# Side-chain swaps in an antibody Fv against a GGDEF domain-containing protein

A proline set in a helix, between a histidine and a threonine, is the landmark of this site on the target, a GGDEF domain-containing protein. All structures and outcomes described here are computed rather than measured.

Target sequence: MPNRRAWDLELPRGIVMARRAGEKLAVAVVDLDHFKAYNDTHGHPTGDELLRQAAAAWRAELRKDDLLARYGGEEFTVMAIGLTQQQMTALVERLRAQTPFGQTFSAGIAEWDGSETPQRLVARADEALYKAKNAGRNRTVTAPAPGSESTPARRATDLNGTNGNDTDRGNPGVDLTSA

Starting Fv: VH: DVQLQESGPSLVKPSQTLSLTCSVTGDSITDESWSWIRKFPGNRLEYMGYVNYGGDAYYNPSLKSRISITRDTSKNQYYLDLNSVTTEDTATYYCANHLFGYWGQGTLVTVSA VL: DIVLTQSPATLSVTPGNSVSLSCRASQSVGKQLHWYQQKSHESPRLLIKFANKLESGIPSRFSGSGSGTDFTLSINSVETEDFGMYFCQQSNGLPLTFGGGTKLEIK

Backbone model:
Amino acid sequence: MPNRRAWDLELPRGIVMARRAGEKLAVAVVDLDHFKAYNDTHGHPTGDELLRQAAAAWRAELRKDDLLARYGGEEFTVMAIGLTQQQMTALVERLRAQTPFGQTFSAGIAEWDGSETPQRLVARADEALYKAKNAGRNRTVTAPAPGSESTPARRATDLNGTNGNDTDRGNPGVDLTSA
Amino acid sequence: DVQLQESGPSLVKPSQTLSLTCSVTGDSITDESWSWIRKFPGNRLEYMGYVNYGGDAYYNPSLKSRISITRDTSKNQYYLDLNSVTTEDTATYYCANHLFGYWGQGTLVTVSA
Amino acid sequence: DIVLTQSPATLSVTPGNSVSLSCRASQSVGKQLHWYQQKSHESPRLLIKFANKLESGIPSRFSGSGSGTDFTLSINSVETEDFGMYFCQQSNGLPLTFGGGTKLEIK
């Protein structure tokens, strides 16, 4: 199973490929709901098997060239070249339907805007994930287009090592979007 | 192809600490949980505990304050320490993973004066 | 603790015949029940996950059934290599527990 290191290598490559081919690209950040409670009840060996079976079931719903990675303990990331935000949403809902043992997940989706960095793209998906969790979990939220975004949400864990800052909105002296 | 191998003493005296190492090859121990299981004479299996991917441990209440399970991610190893052993701790000790499709070969530990 | 009771304790069978091994849980474990084989001087080998899912590389003469509290491991046409100990194990609750085992031996 691709891990965080594999994701950090492959997402920039996918963006380069999408840019060169003039294709769309979307990402999703998926987090299993209440996974700590699952482990507290059933033990971590059992939780590990839930993750393994979930990943296998989700992999079966993805295209050959789609990337599914385990980014952290209960967090997964998906990259799909050629998909719009709407198409990624439909894909994520198929993943939800295949999640084993009656478990659910929250997800955040962002469509690459054609110029933003991999880090900003993941950060927008991560903010959408926090909104999904805050809205009651077991749902998907899509990120607004860049430049129309709300205040960034803070996560309990850092999904990419380059985020964790306050909002990037409108500060002329800060050019965090230039790559 | 994950492989697990137990190592440590085969004979331990009563009241001492039994210390075992599980060496893991073919995968990193950082992303999963890793278990110790023992088999007593008479074929009774007992689940002892695990260390999880965050380095936190769970212990079977039957072993409570006597057991410690730790890991060293730089060596790709995890460890069992069982304090204050008695002859009733004589067993074959296994490390195991993947609920439990992967097992070490087991190491027999005899507790005897 | 969730107690798993296996029966019979010993089962004698002539190769070529079929057998069923029982595991009963003290409370519902759903389908969180797994089966292992252990031959003399070997580590346990996983046969069946989640009551009825055959592990990769395990012969199709092995099958599992049941849910809740009553589970069965079936071996169609027992072969000489099948003799040994069989254990069930639950993963529904902590501590994880094993059954007492059934010894399958040649008649």

Numbering is sequential along each chain, and binder residues are labelled VH or VL. In the starting model, VH loops meet target His44, Pro45, Asp48 and Arg52, while VL loops reach target Tyr38, His42, Thr46 and Phe101. This design is the first lead.

## Round 1

VH p.Tyr50Thr + VH p.His98Gln is predicted to weaken binding greatly, so the starting design stays. In the current lead, VH Tyr50 lies against target Gly43, His44 and Pro45 and hydrogen-bonds to the His44 backbone, while VH His98 hydrogen-bonds to target Arg52. The variant cannot be placed reliably. Threonine probably covers too little of the ring's footprint, though either swap could be responsible.

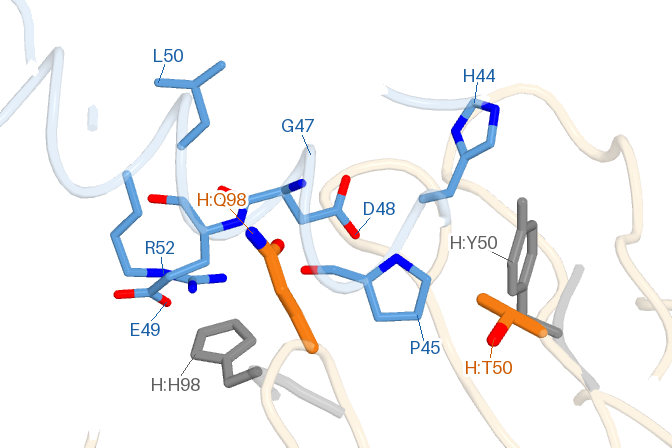
VH p.Tyr50Thr + VH p.His98Gln overlaid on the lead's pose near target His44, Pro45 and Arg52, with old side chains gray, new ones orange and target residues blue. These views use one predicted model apiece and draw its polar contacts as dashes; the text follows the consensus of the predictions, so the two can differ.

## Round 2

With VH p.Phe100Lys + VL p.Gln32Leu, predicted affinity rises, and the variant becomes the current lead. VH position 100 shifts its packing from target Pro45 to Arg52, and VL position 32 trades a hydrogen bond to target Tyr38 for packing against His42. VH His98 leaves target Arg52 and joins VH Ser33 on target Pro45, which VH Leu99 releases. VL Ser91 gains a hydrogen bond to target Thr46. Leucine may suit the histidine ring, but the gain cannot be assigned to one swap.

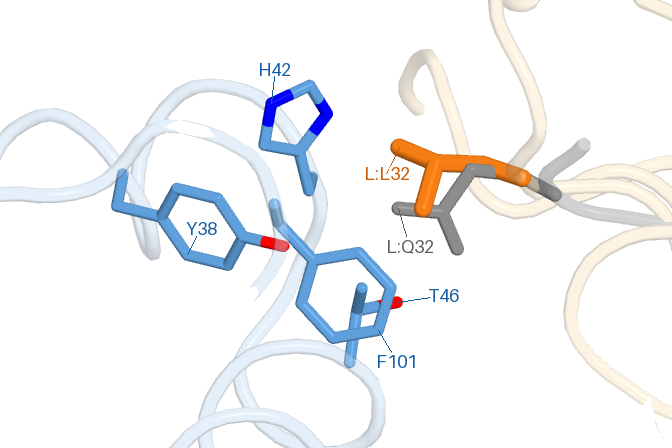
VL p.Gln32Leu with target Tyr38, His42, Thr46 and Phe101.

## Round 3

VL p.Phe50Leu + VL p.Lys53Gln is predicted to be beneficial, and both swaps are carried forward. VL Phe50 rests on target Glu49 and Phe101, whereas leucine meets target Gln53 and Phe101. VL Lys53 only grazes target Gln53, but the new glutamine hydrogen-bonds to it. VL Leu32 also reaches target Thr46, whose hydrogen bond with VL Ser91 now involves backbone. Pairing two amides beside a compact nonpolar contact plausibly improves the fit.

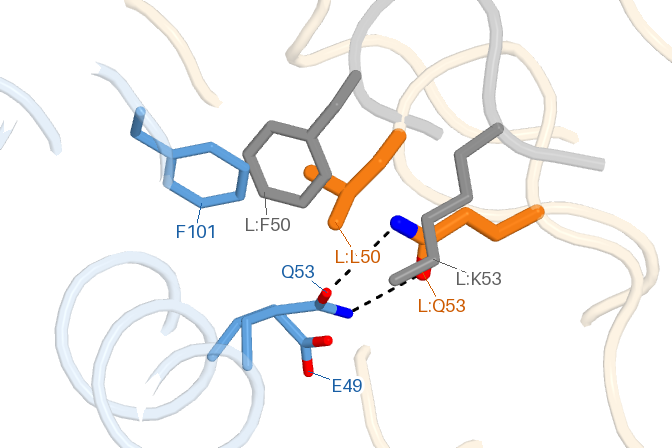
VL p.Phe50Leu + VL p.Lys53Gln with target Glu49, Gln53 and Phe101.

## Round 4

VH p.Ser35Asn + VL p.Ser91Glu is inferior by the score and is not kept. VH position 35 has only marginal contact with target Pro45 before and after. VL Glu91 keeps the backbone hydrogen bond to target Thr46 but replaces serine's packing with further hydrogen bonding. VH Ser33 comes off target Pro45, and VL Leu50 off target Gln53, so lost packing may outweigh the polar gain.

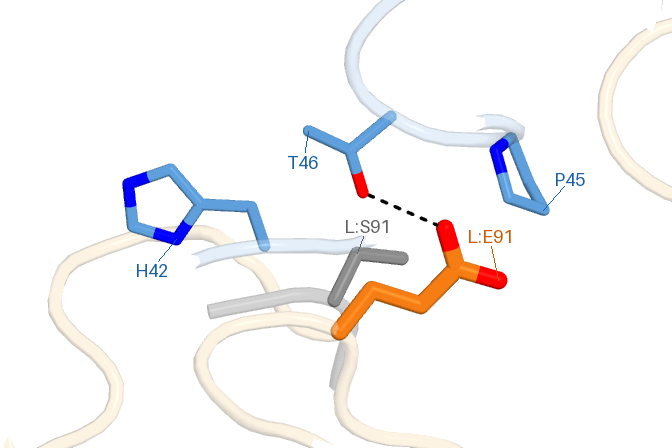
VL p.Ser91Glu with target His42, Pro45 and Thr46.

## Round 5

VH p.Ser33Arg + VL p.Ser91Gly makes the Fv far less likely to bind, by the model. In the current lead, VH Ser33 nestles against target His44 and Pro45 and hydrogen-bonds to Asp48, while VL Ser91 holds target Thr46. No dependable pose emerges. Arginine may be too long for its niche, and glycine removes a packing side chain.

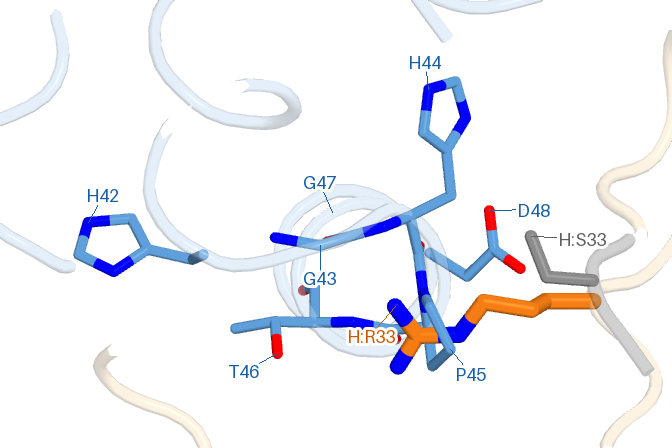
VH p.Ser33Arg overlaid on the lead's pose near target His44, Pro45 and Asp48.

## Round 6

After VH p.Tyr50Glu + VL p.Leu32Ser, predicted affinity falls steeply. VH Glu50 retains contact with target His44 and Pro45 and adds a hydrogen bond to His44, but loses Gly43. VL Ser32 has no stable contact where leucine touches target His42 and Thr46, although VL Leu94 newly engages target Thr41. The added hydrogen bonds apparently fail to replace aromatic and aliphatic surface.

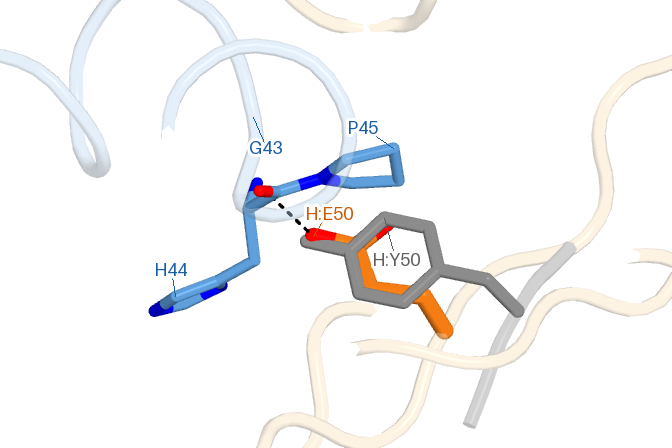
VH p.Tyr50Glu with target Gly43, His44 and Pro45.

## Round 7

VL p.Ser91Glu + VL p.Asn92Arg is predicted to be strongly deleterious. The original residues make backbone hydrogen bonds to target Thr46 and His42, respectively, and the variant's placement is too uncertain to compare. Adjacent long, charged side chains could distort the loop that presents those bonds.

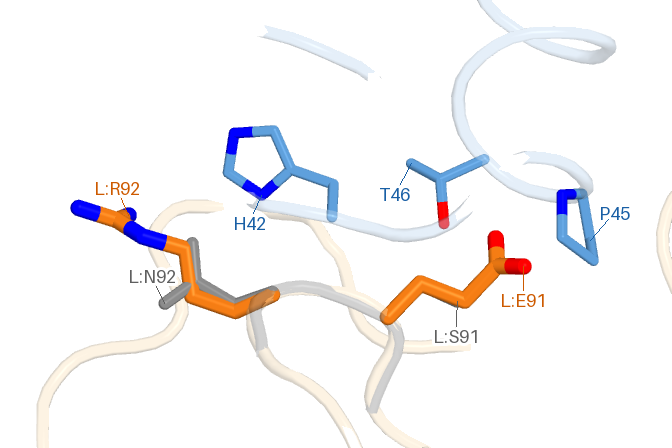
VL p.Ser91Glu + VL p.Asn92Arg overlaid on the lead's pose near target His42, Pro45 and Thr46.

## Round 8

VH p.Ser33Asn + VL p.Asn92Gly is far inferior by the score, and the model settles on no trustworthy complex. Asparagine is polar like serine but may not reproduce the geometry of VH Ser33 at target Asp48. Glycine could meanwhile loosen the VL backbone beside target His42.

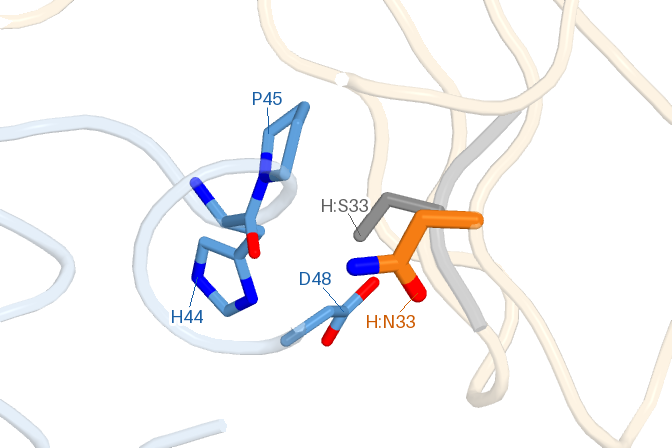
VH p.Ser33Asn overlaid on the lead's pose near target His44, Pro45 and Asp48.

## Round 9

With VH p.Leu99Asp + VL p.Ser91Gly, predicted affinity falls sharply. In the current lead, VH Leu99 is back against target Pro45, and VL Ser91 touches target Thr46. The new contacts cannot be read with confidence. Aspartate seems a poor partner for a proline ring near the acidic target Asp48 and Glu49, but the glycine may also contribute.

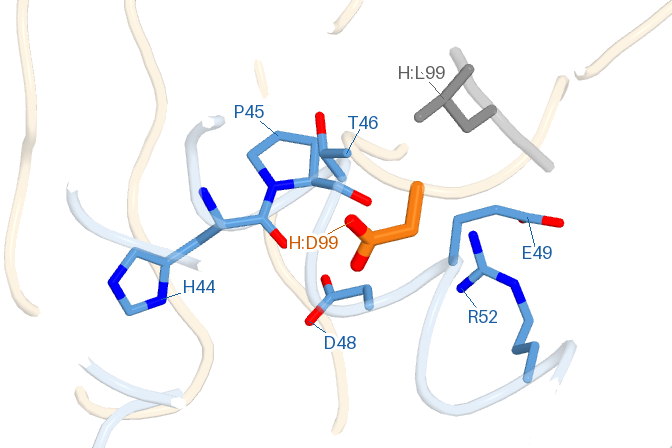
VH p.Leu99Asp overlaid on the lead's pose near target Pro45, Asp48 and Glu49.

## Round 10

VH p.Leu99Trp + VL p.Ser91Thr is predicted to weaken binding severely, leaving no credible pose. Both swaps broadly preserve chemical character while adding bulk, which suggests limited room where VH Leu99 and VL Ser91 meet target Pro45 and Thr46.

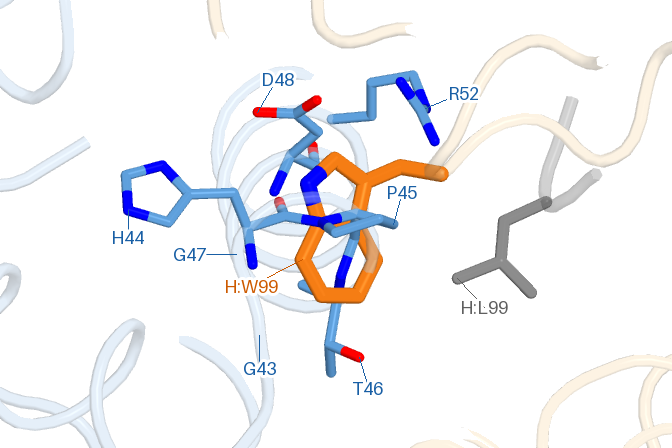
VH p.Leu99Trp overlaid on the lead's pose near target Pro45, Thr46 and Arg52.

## Round 11

An Fv carrying VH p.Tyr53Lys + VL p.Ser91Tyr is much less likely to bind, by the model. VH Tyr53 merely brushes target His44 and Thr177, whereas VL Ser91 engages target Thr46 directly. The variant has no reliable placement, and the old contacts do not explain the size of the drop.

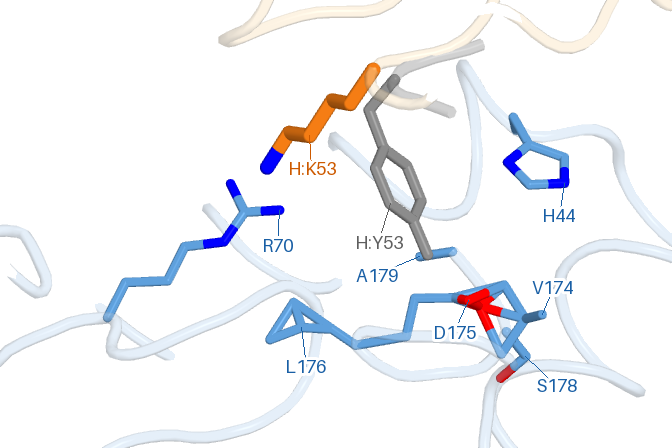
VH p.Tyr53Lys overlaid on the lead's pose near target His44, Arg70 and Asp175.

## Round 12

VH p.Ser33Tyr + VH p.Lys100Tyr is predicted to be highly deleterious. Replacing VH Lys100 removes a positive charge close to target Arg52, which might be expected to help, yet no convincing complex forms. A ring at VH position 33 may crowd target His44 and Asp48, masking any such benefit.

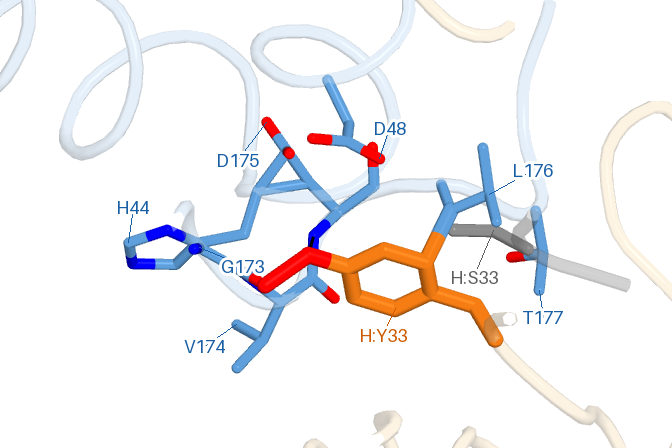
VH p.Ser33Tyr with target His44, Asp48 and Gly173 through Thr177.

## Round 13

VL p.Ser91Thr + VL p.Asn92Leu is greatly inferior by the score, and its binding geometry is unresolved. Both residues could in principle keep the backbone hydrogen bonds to target Thr46 and His42, so the side chains may matter through loop shape or local fit.

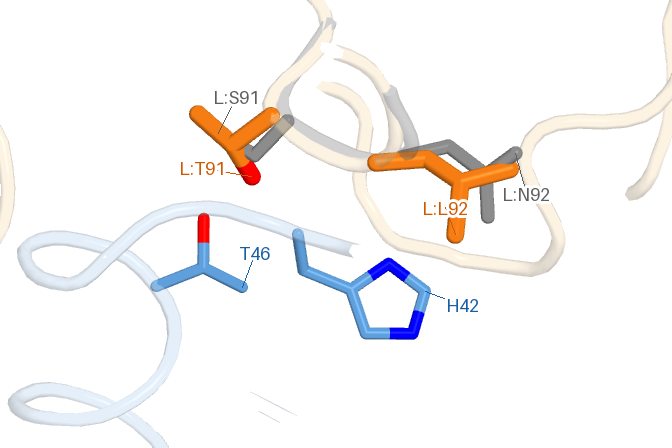
VL p.Ser91Thr + VL p.Asn92Leu overlaid on the lead's pose near target His42 and Thr46.

## Round 14

For VH p.Ser33Met + VL p.Leu32Phe, predicted affinity falls a long way, and the Fv cannot be positioned with confidence. Methionine lacks the hydroxyl that VH Ser33 offers target Asp48. Phenylalanine may also fit less well than VL Leu32 against target His42 and Thr46.

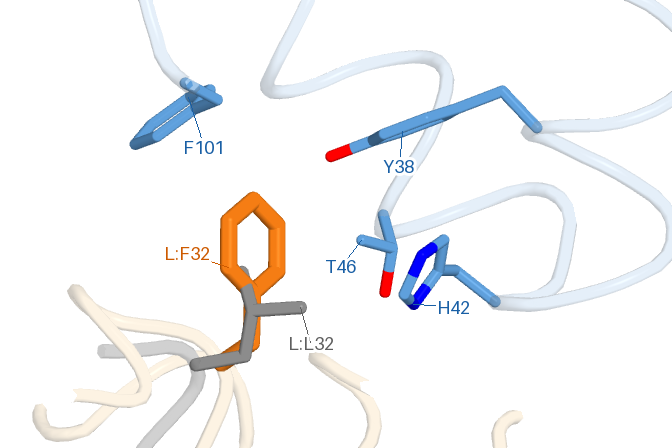
VL p.Leu32Phe with target Tyr38, His42, Thr46 and Phe101.

## Round 15

VL p.Ser91Tyr + VL p.Gly93Arg is predicted to weaken binding, and the current lead stands. VL Tyr91 keeps serine's contacts with target Thr46 and adds Glu49. VL Arg93 leans on target Thr41, which glycine hardly reaches, and hydrogen-bonds to target His42. However, VL Leu32 leaves target His42 and Thr46 for Phe101, and VH His98 loses target Pro45 as VL Leu96 gains it. Tyrosine can thus be accommodated, but the new contacts may displace more useful ones.

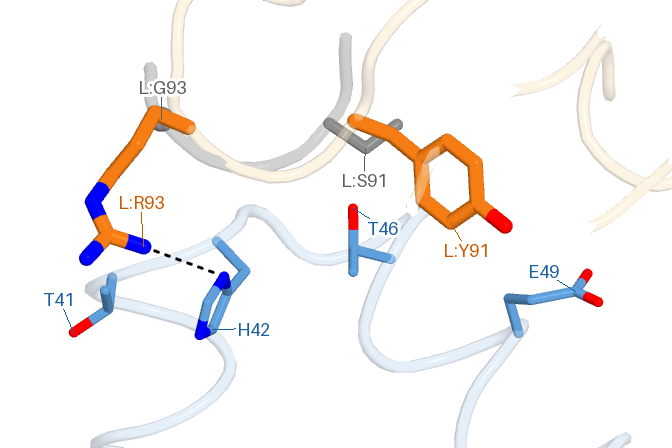
VL p.Ser91Tyr + VL p.Gly93Arg with target Thr41, His42, Thr46 and Glu49.

## Final design

The best design is the lead from round 3, carrying VH p.Phe100Lys + VL p.Gln32Leu + VL p.Phe50Leu + VL p.Lys53Gln. It is far superior to the start by the score, and its interface is predicted with moderate confidence.

Final Fv: VH: DVQLQESGPSLVKPSQTLSLTCSVTGDSITDESWSWIRKFPGNRLEYMGYVNYGGDAYYNPSLKSRISITRDTSKNQYYLDLNSVTTEDTATYYCANHLKGYWGQGTLVTVSA VL: DIVLTQSPATLSVTPGNSVSLSCRASQSVGKLLHWYQQKSHESPRLLIKLANQLESGIPSRFSGSGSGTDFTLSINSVETEDFGMYFCQQSNGLPLTFGGGTKLEIK

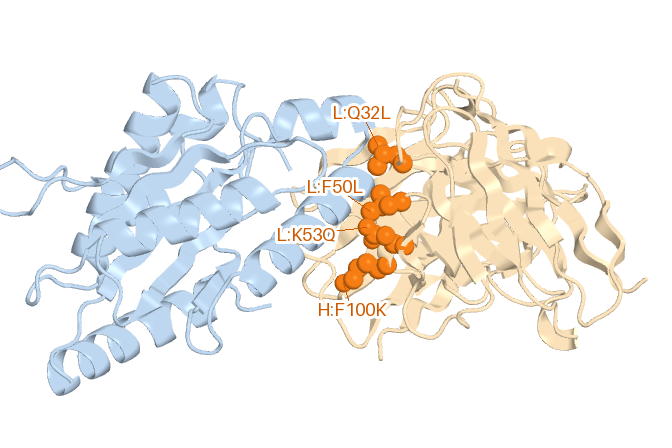
The whole final complex, with the target pale blue, the binder pale orange and side chains that differ from the start as orange spheres.

## What the target wants

Every round pairs two swaps, so preferences at single positions are inferences. The predictions favor close packing around target His42 through Thr46: an aromatic VH Tyr50, with VH Asn52 on target His44, and VH His98 and a medium-sized, nonpolar VH Leu99 on target Pro45. They favor small serines at VH 33 and VL 91, facing target Asp48 and Thr46, and keeping VL Asn92 beside target His42.

Around this core, they favor leucines at VL 32 and VL 50 and a neutral amide at VL 53. VL Lys49 retains its salt bridge to target Glu49, and VH Lys100 is tolerated despite nearby target Arg52. The predictions argue against replacing either serine, putting acidic residues on target Pro45, or adding bulk and hydrogen bonds at the expense of existing packing.